Worked problems in binder design: a two-helix minibinder against Low Calcium Response Protein H

The target is Low Calcium Response Protein H from Similichlamydia.
Target sequence: MLENILSYLHPSESSAEQLRLLFRLFAEQDFSTQKDEQPPLPQDEIYEEFSQKLAQAIGLVYEKGVLFKDALGLSEENMEAFYAWGFQLFEKKQFSEAFQLFNILVILDPIQWKYRYALATTLHRQKNYKDAVKAYLMSVMLEPARYIPLPHYHAADCYIQMQDFCSAIVMLDLCMKHCDPDSSEHQIILERAEVLKKALEEKWSYPIKG
Starting binder, the first template: MSDDDLDELERLTVTKILLFAAFLVQKIRENPSLSGEEKEEKIEEAQDQAEWFIKRAVKFIRRLRR

A model of the two together, with the target as the first chain:
């Protein structure tokens, strides 16, 4: 998993040259990109500097087992800027791009629950319900809070979309168990979960009392 | 190349572009010659650049599908 990503990112070839050629290729092949809005190409020295920093960071991850963000020297401010960028894309309904941003954040910090939750909501909007459920549940496992109802509620919706009503009901039960009785916000979620569960039980036909 | 290989290429290419963008943002934030306003402007430019290249890289790679 992480090993596969790090193996790809290892500069076994000139990663700086590859990135430079990629940017030049796309800038030159799109004739509409000759307009004033085409971004300038980075200077050649930047690509080599990046490649060296990436190689050093990958070495640190393998040698010391630190998080990739720490190996790259990314500050909390840098990470928050990337997180905000991902949400800007999400708000513009650019879910493919938002997914790519949140997925990078998970690679950089795989134990931060909010990145997996953001990834899950993006997958959910893309209708990738199977992977969205996995990401929601991972975010719960990483979350330190006592009461975490929303990821379970959203996972239930994903199971409903996949027509796995048994799993959906289990998720709604977990959602209600994770509602803080002293939170008015959570009481709204709890009521919605109860209504949805009853609707599923009626539609799914549980003739237990027949 | 198989469609699974092309999906992997797309994901890995986008990853590299975004890590490069993270590197550029870090250099901008660490530049003592830039005001706070100049930093914000250049960071937005770096983000726009990354989105521009990602969009074209994805379009190019998807044209390789059979």
């Amino acid at each position: 998993m992480l090993e596969n990503i790090l193996s790809y990112l290892h500069p076994s070839e000139s990663s700086a040259e590859q990135l430079r050629l990629l940017f030049r290729l796309f800038a030159e092949q799109d004739f509409s990109t000759q307009k004033d809005e085409q971004p300038p190409l980075p200077q050649d020295e930047i690509y080599e500097e990046f490649s060296q920093k990436l190689a050093q960071a990958i070495g640190l991850v393998y040698e010391k087992g630190v998080l990739f963000k720490d190996a790259l020297g990314l500050s909390e401010e840098n990470m928050e800027a990337f997180y905000a960028w991902g949400f800007q894309l999400f708000e513009k309904k650019q879910f493919s791009e938002a997914f790519q941003l949140f997925n990078i954040l998970v690679i950089l910090d795989p134990i931060q629950w909010k990145y997996r939750y953001a990834l899950a909501t993006t997958l959910h909007r893309q209708k990738n319900y199977k992977d969205a459920v996995k990401a929601y549940l991972m975010s719960v496992m990483l979350e330190p809070a006592r009461y975490i109802p929303l990821p379970h509620y959203h996972a239930a919706d994903c199971y409903i979309q996949m027509q796995d009503f048994c799993s959906a009901i289990v998720m709604l039960d977990l959602c209600m168990k994770h509602c803080d009785p002293d939170s008015s916000e959570h009481q709204i979620i709890l009521e919605r979960a109860e209504v949805l569960k009853k609707a599923l039980e009626e539609k799914w036909s549980y003739p237990i009392k027949g | 190349m198989s469609d699974d290989d092309l999906d992997e290429l797309e994901r890995l290419t986008v990853t590299k572009i975004l890590l490069f963008a993270a590197f550029l943002v870090q250099k901008i934030r660490e530049n003592p010659s830039l005001s706070g306003e100049e930093k914000e402007e250049k960071i937005e430019e770096a983000q726009d650049q990354a989105e521009w290249f990602i969009k074209r890289a994805v379009k190019f790679i998807r044209r390789l599908r059979r």
Every verdict on binding below is read from the interfaces of predicted structures, so poses and outcomes alike are computed, not measured.

Problem 1. Could T15I together with W52Y, one edit on each of the binder's helices, cost the binder some of its grip on the target?

Solution. No, the grip is predicted to tighten. On helix 1, T15 touches only target I104, while I15 reaches I5, L9, I104 and I107. On helix 2, W52 lies against F26, A27, Q38 and P39 of the target; Y52 keeps Q38 and P39, and the binder's F53 picks up F26 and A27. K16 loses its H-bond to target Q18. A likely reason is that a nonpolar side chain suits the greasy surroundings of position 15 better than threonine does, though the two edits are not separated. Both carry forward into the new template.

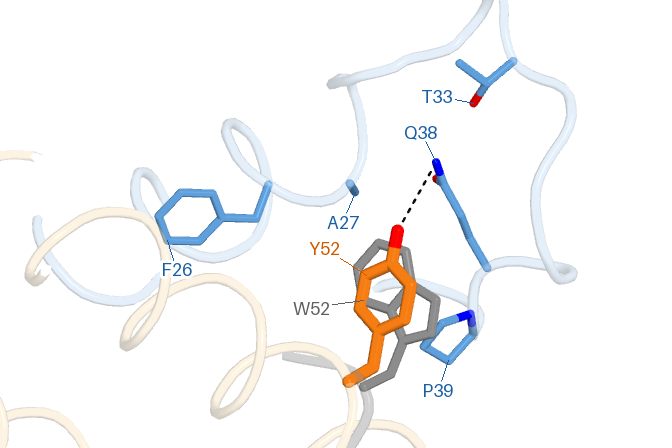
W52Y in close-up, with the old side chain gray, the new one orange and target residues F26, A27, T33, Q38 and P39 blue. Each close-up shows one of several predicted models, with close polar atoms joined by dashes; the text follows the consensus of the predictions, so the two can differ.

Problem 2. I'd be very thankful if you could tell me whether the E8R, F23L variant, with both edits on helix 1, loses or gains affinity relative to the template.

Solution. It is predicted to lose affinity. E8 makes an H-bond to target N4, and R8 makes no steady contact. F23 sits against I46, E49, F50 and K53; L23 keeps F50 and K53 and adds L72. Around them, Q26 gives up its H-bond to the backbone of G73, K27 leaves I46 and A50 leaves W85, while A22 (through its backbone) and V25 both gain N78, and Q26 gains L74. Leucine is smaller than phenylalanine and may fill this site less well, but E8R could share the blame. The template stays as it was.

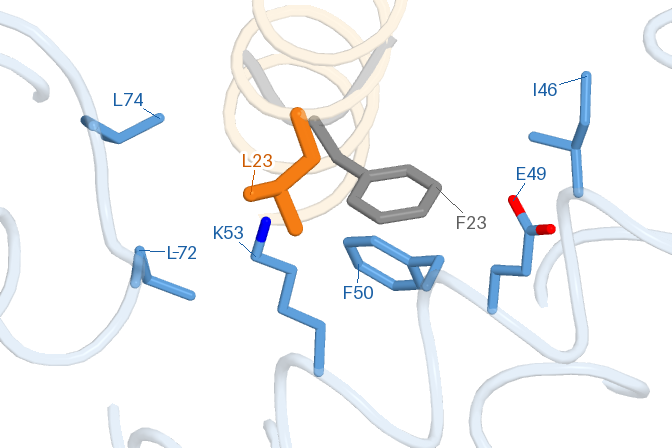
F23L in close-up, with target residues I46, E49, F50, K53, L72 and L74.

Problem 3. How would binding to the target shift if the binder took on L12D and L18M, both on helix 1?

Solution. It would probably weaken, and by a large margin. In the template, L12 rests on target I5 and Y8, and L18 on W85, Q100, L101 and I104. The model finds no reliable placement for the variant, so its new contacts can't be read. Aspartate brings a charge to a spot where leucine meets mostly nonpolar surface, which may well hurt; what methionine does by itself stays unknown. Neither edit is kept.

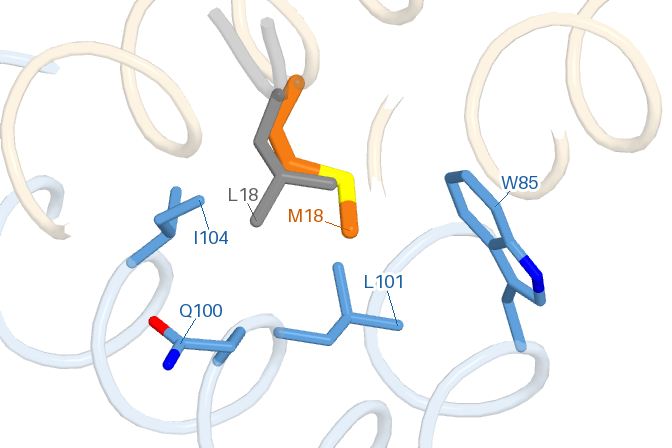
L18M in close-up, with target residues W85, Q100, L101 and I104.

Problem 4. Would the V14Y, L18F, L19K variant, with three edits on helix 1, outcompete the template for the target?

Solution. No, plausibly it would lose, and heavily. V14 touches target Q100, L18 lies among W85, Q100, L101 and I104, and L19 is surrounded by L9, F50, F68 and I104. Once more the prediction offers no trustworthy pose to compare. The lysine is a natural suspect, since it puts a positive charge among nonpolar neighbors, but the two larger aromatic side chains arrive with it and can't be cleared. The template is unchanged.

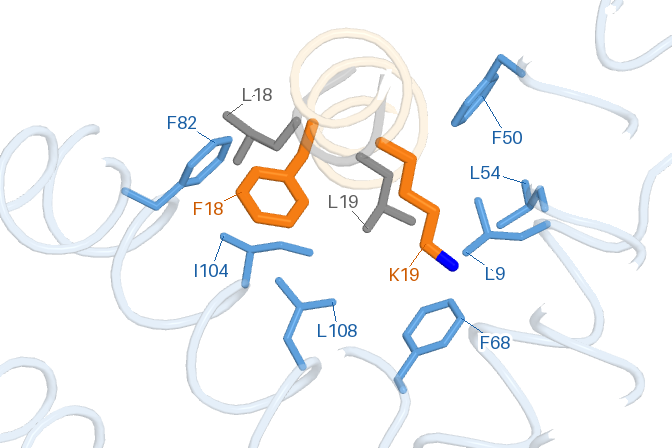
L18F and L19K, the variant laid onto the earlier design's pose, with target residues L9, F50, L54, F68, F82, I104 and L108.

Problem 5. Could I15F, a single edit on helix 1, cost the binder some of its grip on the target?

Solution. Yes, the grip is predicted to loosen greatly. Here the edit stands alone, so the result belongs to it. F15 still touches everything I15 touches (I5, L9, I104 and I107) and adds F68, while the binder's neighboring L19 loses its contact with target L9. The list of contacts hardly accounts for so large a drop. One inference is that the bulkier ring crowds a space that isoleucine fills comfortably. I15 stays in the template.

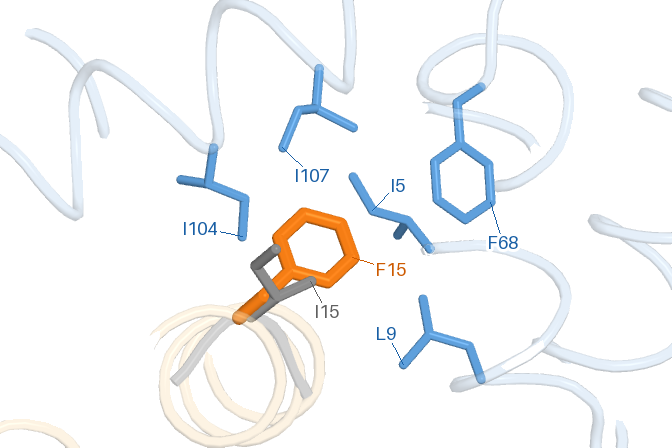
I15F in close-up, with target residues I5, L9, F68, I104 and I107.

Problem 6. I'd be very thankful if you could tell me whether the variant with L18F on helix 1 and Q47I and F53L on helix 2 loses or gains affinity relative to the template.

Solution. It is predicted to lose affinity. F18 keeps W85, L101 and I104, trades Q100 for F82 and L108, and so looks well supplied. I47 touches W85 just as Q47 does. L53 retains only F23, where F53 also meets F26, A27 and L41. Elsewhere V25 gains F82, but I15 loses I107, L19 loses I104 and K27 loses I46. The smaller side chain at position 53 may explain part of the decline, though three edits move together and none can be singled out. The template holds.

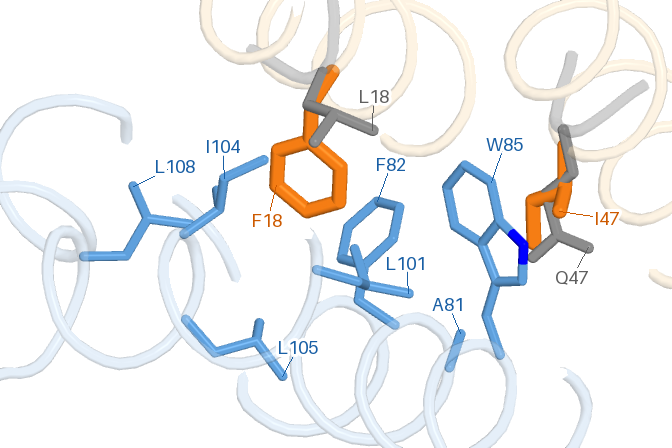
L18F and Q47I in close-up, with target residues A81, F82, W85, L101, I104, L105 and L108.

Problem 7. How would binding to the target shift if the binder took on E8N, near the start of helix 1?

Solution. It would probably not shift. E8 makes an H-bond to target N4, and N8 makes no steady contact at all. Meanwhile, A22 gains a backbone H-bond to N78, and V25 comes to rest on N78 too. Either the bond to N4 is worth little, or these gains make up for it. With no predicted advantage, the edit is not carried forward.

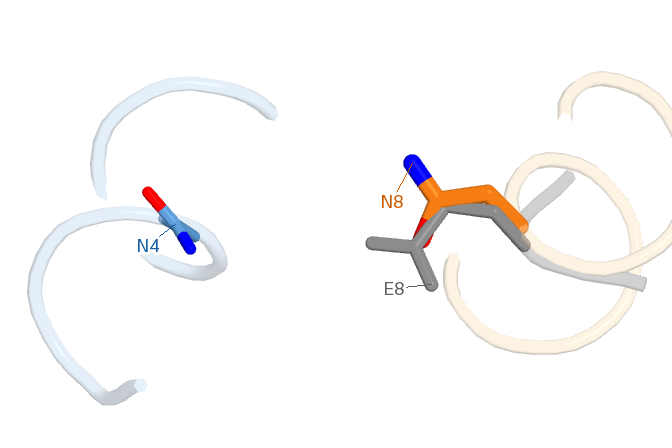
E8N in close-up, with target residue N4.

Problem 8. Would the variant with I15V and F20N on helix 1 and E45S on helix 2 outcompete the template for the target?

Solution. No, plausibly it would lose by a wide margin. I15 touches I5, L9, I104 and I107 of the target, and F20 sits among L19, F23, P42, I46, Y47 and F50. E45 has no steady target contact to lose. The variant's own pose is too uncertain to interpret. Asparagine is polar and smaller than phenylalanine, so it looks poorly suited to the largely nonpolar setting of position 20, but the round does not isolate it. All three edits are dropped.

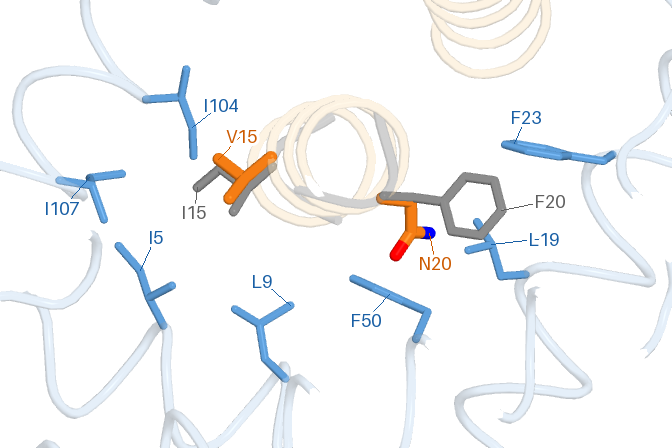
F20N and I15V, the variant laid onto the earlier design's pose, with target residues I5, L9, L19, F23, F50, I104 and I107.

Problem 9. Could A50I together with F53R, both on helix 2, cost the binder some of its grip on the target?

Solution. Yes, the grip is predicted to loosen. I50 touches W85, as A50 does. F53 lies against F23, F26, A27 and L41, whereas R53 meets only P42. The binder also shifts in its pose: A21 and V25 gain F82 and A22 gains a backbone H-bond to N78, while L18 loses W85, L19 loses target L9 and F20 loses target L19. A charged arginine probably suits this nonpolar patch less than an aromatic ring does, though A50I may contribute. The template keeps A50 and F53.

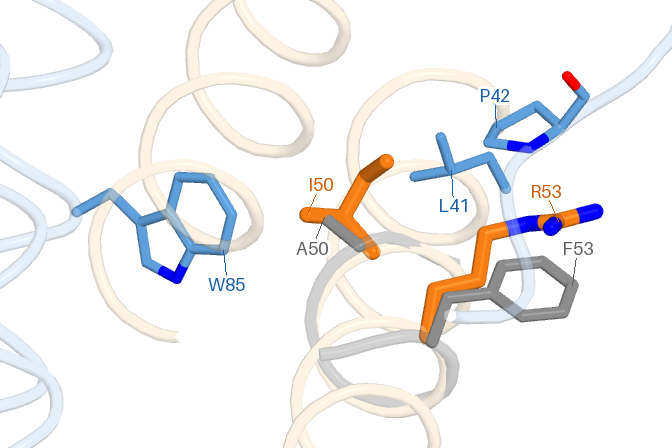
F53R and A50I, the old binder laid onto the new pose, with target residues L41, P42 and W85.

Problem 10. I'd be very thankful if you could tell me whether the E8D, I17E, L19V variant, edited only on helix 1, loses or gains affinity relative to the template.

Solution. It is predicted to lose affinity, and a great deal of it. E8 makes its H-bond to N4, I17 rests on target F23, and L19 sits among L9, F50, F68 and I104. No dependable pose emerges for the variant, so what replaces these contacts is unknown. I17E puts a negative charge where a nonpolar side chain meets an aromatic ring, a plausible source of trouble, but L19V also trims a well-surrounded side chain. The template is untouched.

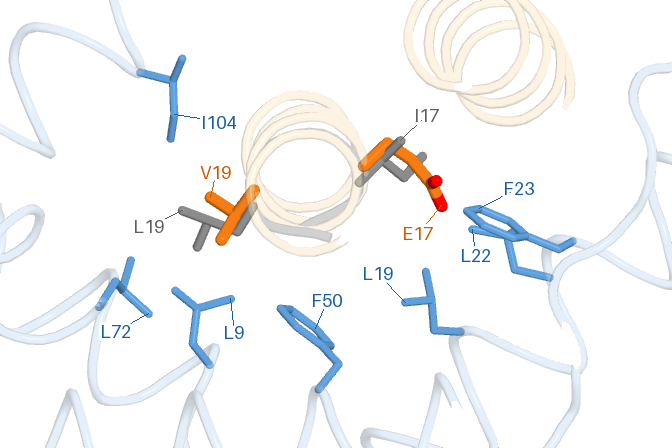
L19V and I17E, the variant laid onto the earlier design's pose, with target residues L9, L19, L22, F23, F50, L72 and I104.

Problem 11. How would binding to the target shift if the binder took on R29H, toward the end of helix 1?

Solution. It would probably strengthen, and by a large margin. R29 in the template makes an H-bond to target N78. H29 keeps an H-bond to N78 and also rests against E77, while Q26 gains L74. Histidine is less bulky than arginine and may settle more easily here, but such modest changes in contact don't explain the full size of the gain. The edit stands alone, so the credit is its own, and H29 enters the template.

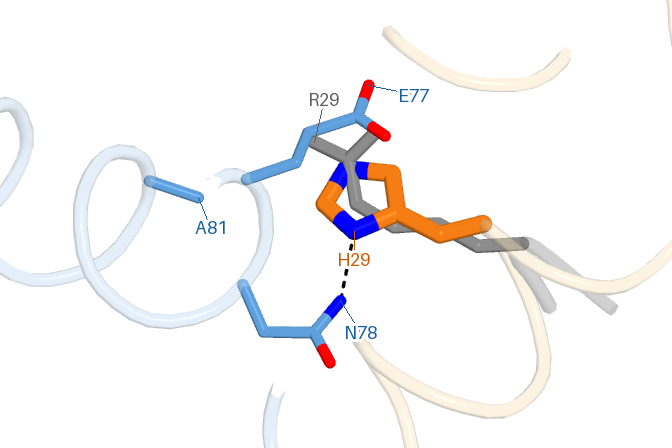
R29H in close-up, with target residues E77, N78 and A81.

Problem 12. Would the K16L variant, edited in the middle of helix 1, outcompete the template for the target?

Solution. Plausibly not; the two look evenly matched in the prediction. K16 lies against target L9 and L19 and makes an H-bond to Q18. L16 keeps L9 and L19, gives up the H-bond and gains F50. A polar contact is exchanged for a nonpolar one, and the two may roughly cancel. K16 remains.

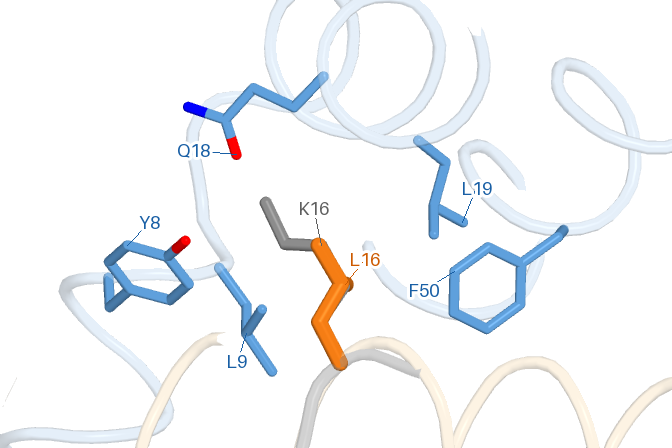
K16L in close-up, with target residues Y8, L9, Q18, L19 and F50.

Problem 13. Could K16P on helix 1, taken with F60A on helix 2, cost the binder some of its grip on the target?

Solution. Yes, the grip is predicted to loosen. P16 touches Y8 and L9, without K16's contact with L19 or its H-bond to Q18. A60 still meets F26, as F60 does, and R62 gains an H-bond to S96. Proline fits poorly inside a helix, which may be the larger problem, but F60A also removes bulk and the round does not divide the loss. Neither edit is adopted.

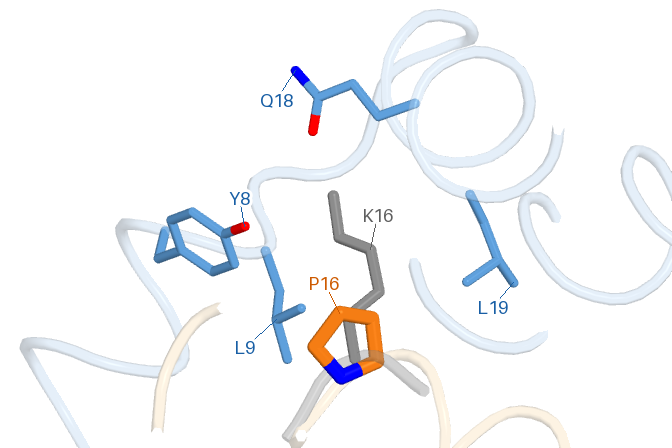
K16P in close-up, with target residues Y8, L9, Q18 and L19.

Problem 14. I'd be very thankful if you could tell me whether the R11K variant, edited on helix 1, loses or gains affinity relative to the template.

Solution. Neither gain nor loss is predicted. R11 only grazes target M1 and I5, and K11 has no steady contact. The positive charge is preserved and little was at stake, which probably explains the quiet result. R11 stays.

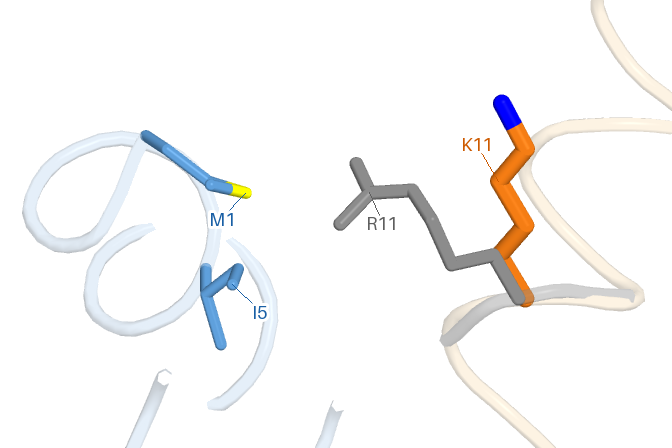
R11K in close-up, with target residues M1 and I5.

Problem 15. How would binding to the target shift if the binder took on D5E and H29L on helix 1 and Q49F on helix 2?

Solution. It would probably strengthen. Position 5 has no steady target contact before or after. L29 gives up the H-bond to N78 but rests on both E77 and N78, and A22 (through its backbone) and V25 gain N78 as well. Q49 touches P39 and P42 and makes an H-bond to the backbone of P40; F49 loses that bond and lies against F23, P39, L41 and P42. An aromatic side chain seems to suit this nonpolar patch, though the gain belongs to the three edits jointly. All of them enter the template.

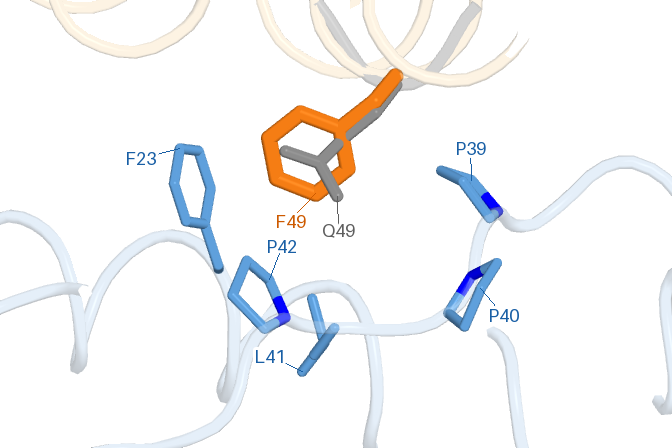
Q49F in close-up, with target residues F23, P39, P40, L41 and P42.

Problem 16. Would the variant with K16T and F23W on helix 1 and F49W on helix 2 outcompete the template for the target?

Solution. Plausibly not; they look evenly matched in the prediction. T16 keeps Y8 and loses L9, W23 keeps E49, F50 and K53 but loses I46, and W49 keeps F23, P39 and P42 but loses L41. Elsewhere, the binder's L9 gains Y8, L19 swaps target L9 for L108, V25 gains F82, F20 loses target L19 and Q26 loses its H-bond to K53. Gains and losses seem to offset each other. The template is not replaced.

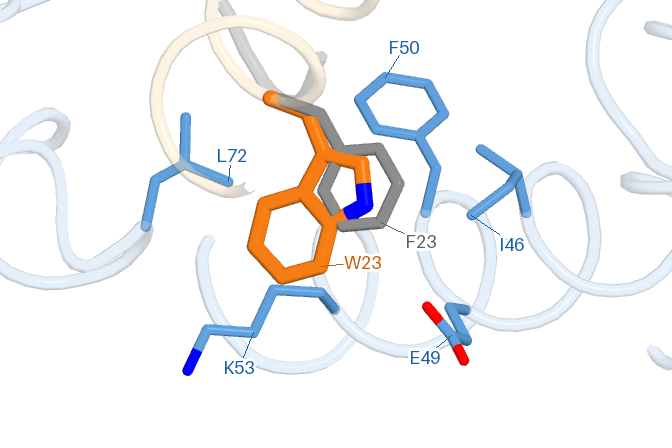
F23W in close-up, with target residues I46, E49, F50, K53 and L72.

The best design overall is therefore the template from round 15, which differs from the start by D5E, T15I, R29L, Q49F and W52Y. It is predicted to bind far better than the starting binder.
Final binder: MSDDELDELERLTVIKILLFAAFLVQKILENPSLSGEEKEEKIEEAQDFAEYFIKRAVKFIRRLRR

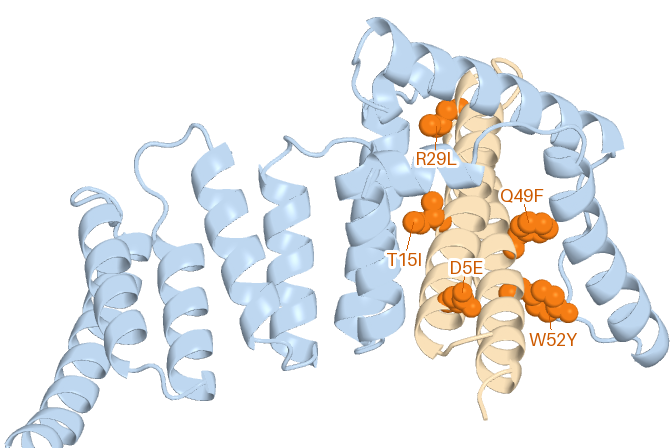
The whole final complex, target pale blue and binder pale orange, with the side chains that differ from the start as orange spheres.

What does this target want from a binder? The predictions favor a nonpolar face on helix 1. Position 15 favors isoleucine, and phenylalanine is clearly too much there. Leucine at 12, 18 and 19 and phenylalanine at 20 belong to every leading design; their replacements all came in losing combinations, so the case for each is suggestive, not proven. Position 23 wants a large aromatic: tryptophan holds even in company, while leucine appears in a losing pair.

On helix 2, aromatic side chains at 49, 52 and 53 suit the target's patch around F23, F26, P39, L41 and P42. Arginine and leucine at 53 both belong to weaker variants, again alongside other edits.

At position 29, beside E77 and N78, a side chain smaller than arginine is favored: histidine wins by itself, and leucine arrives within a winning set. Positions 8, 11 and 16 are more forgiving, though proline at 16 is best avoided. The polar contacts of Q26 with K53 and with the backbone of L72 and G73, and the salt bridge from K27 to E49, frame the nonpolar core; no edit tests those two residues directly. Above all, the predictions advise against placing charge or strong polarity where the binder meets the target's greasy surface.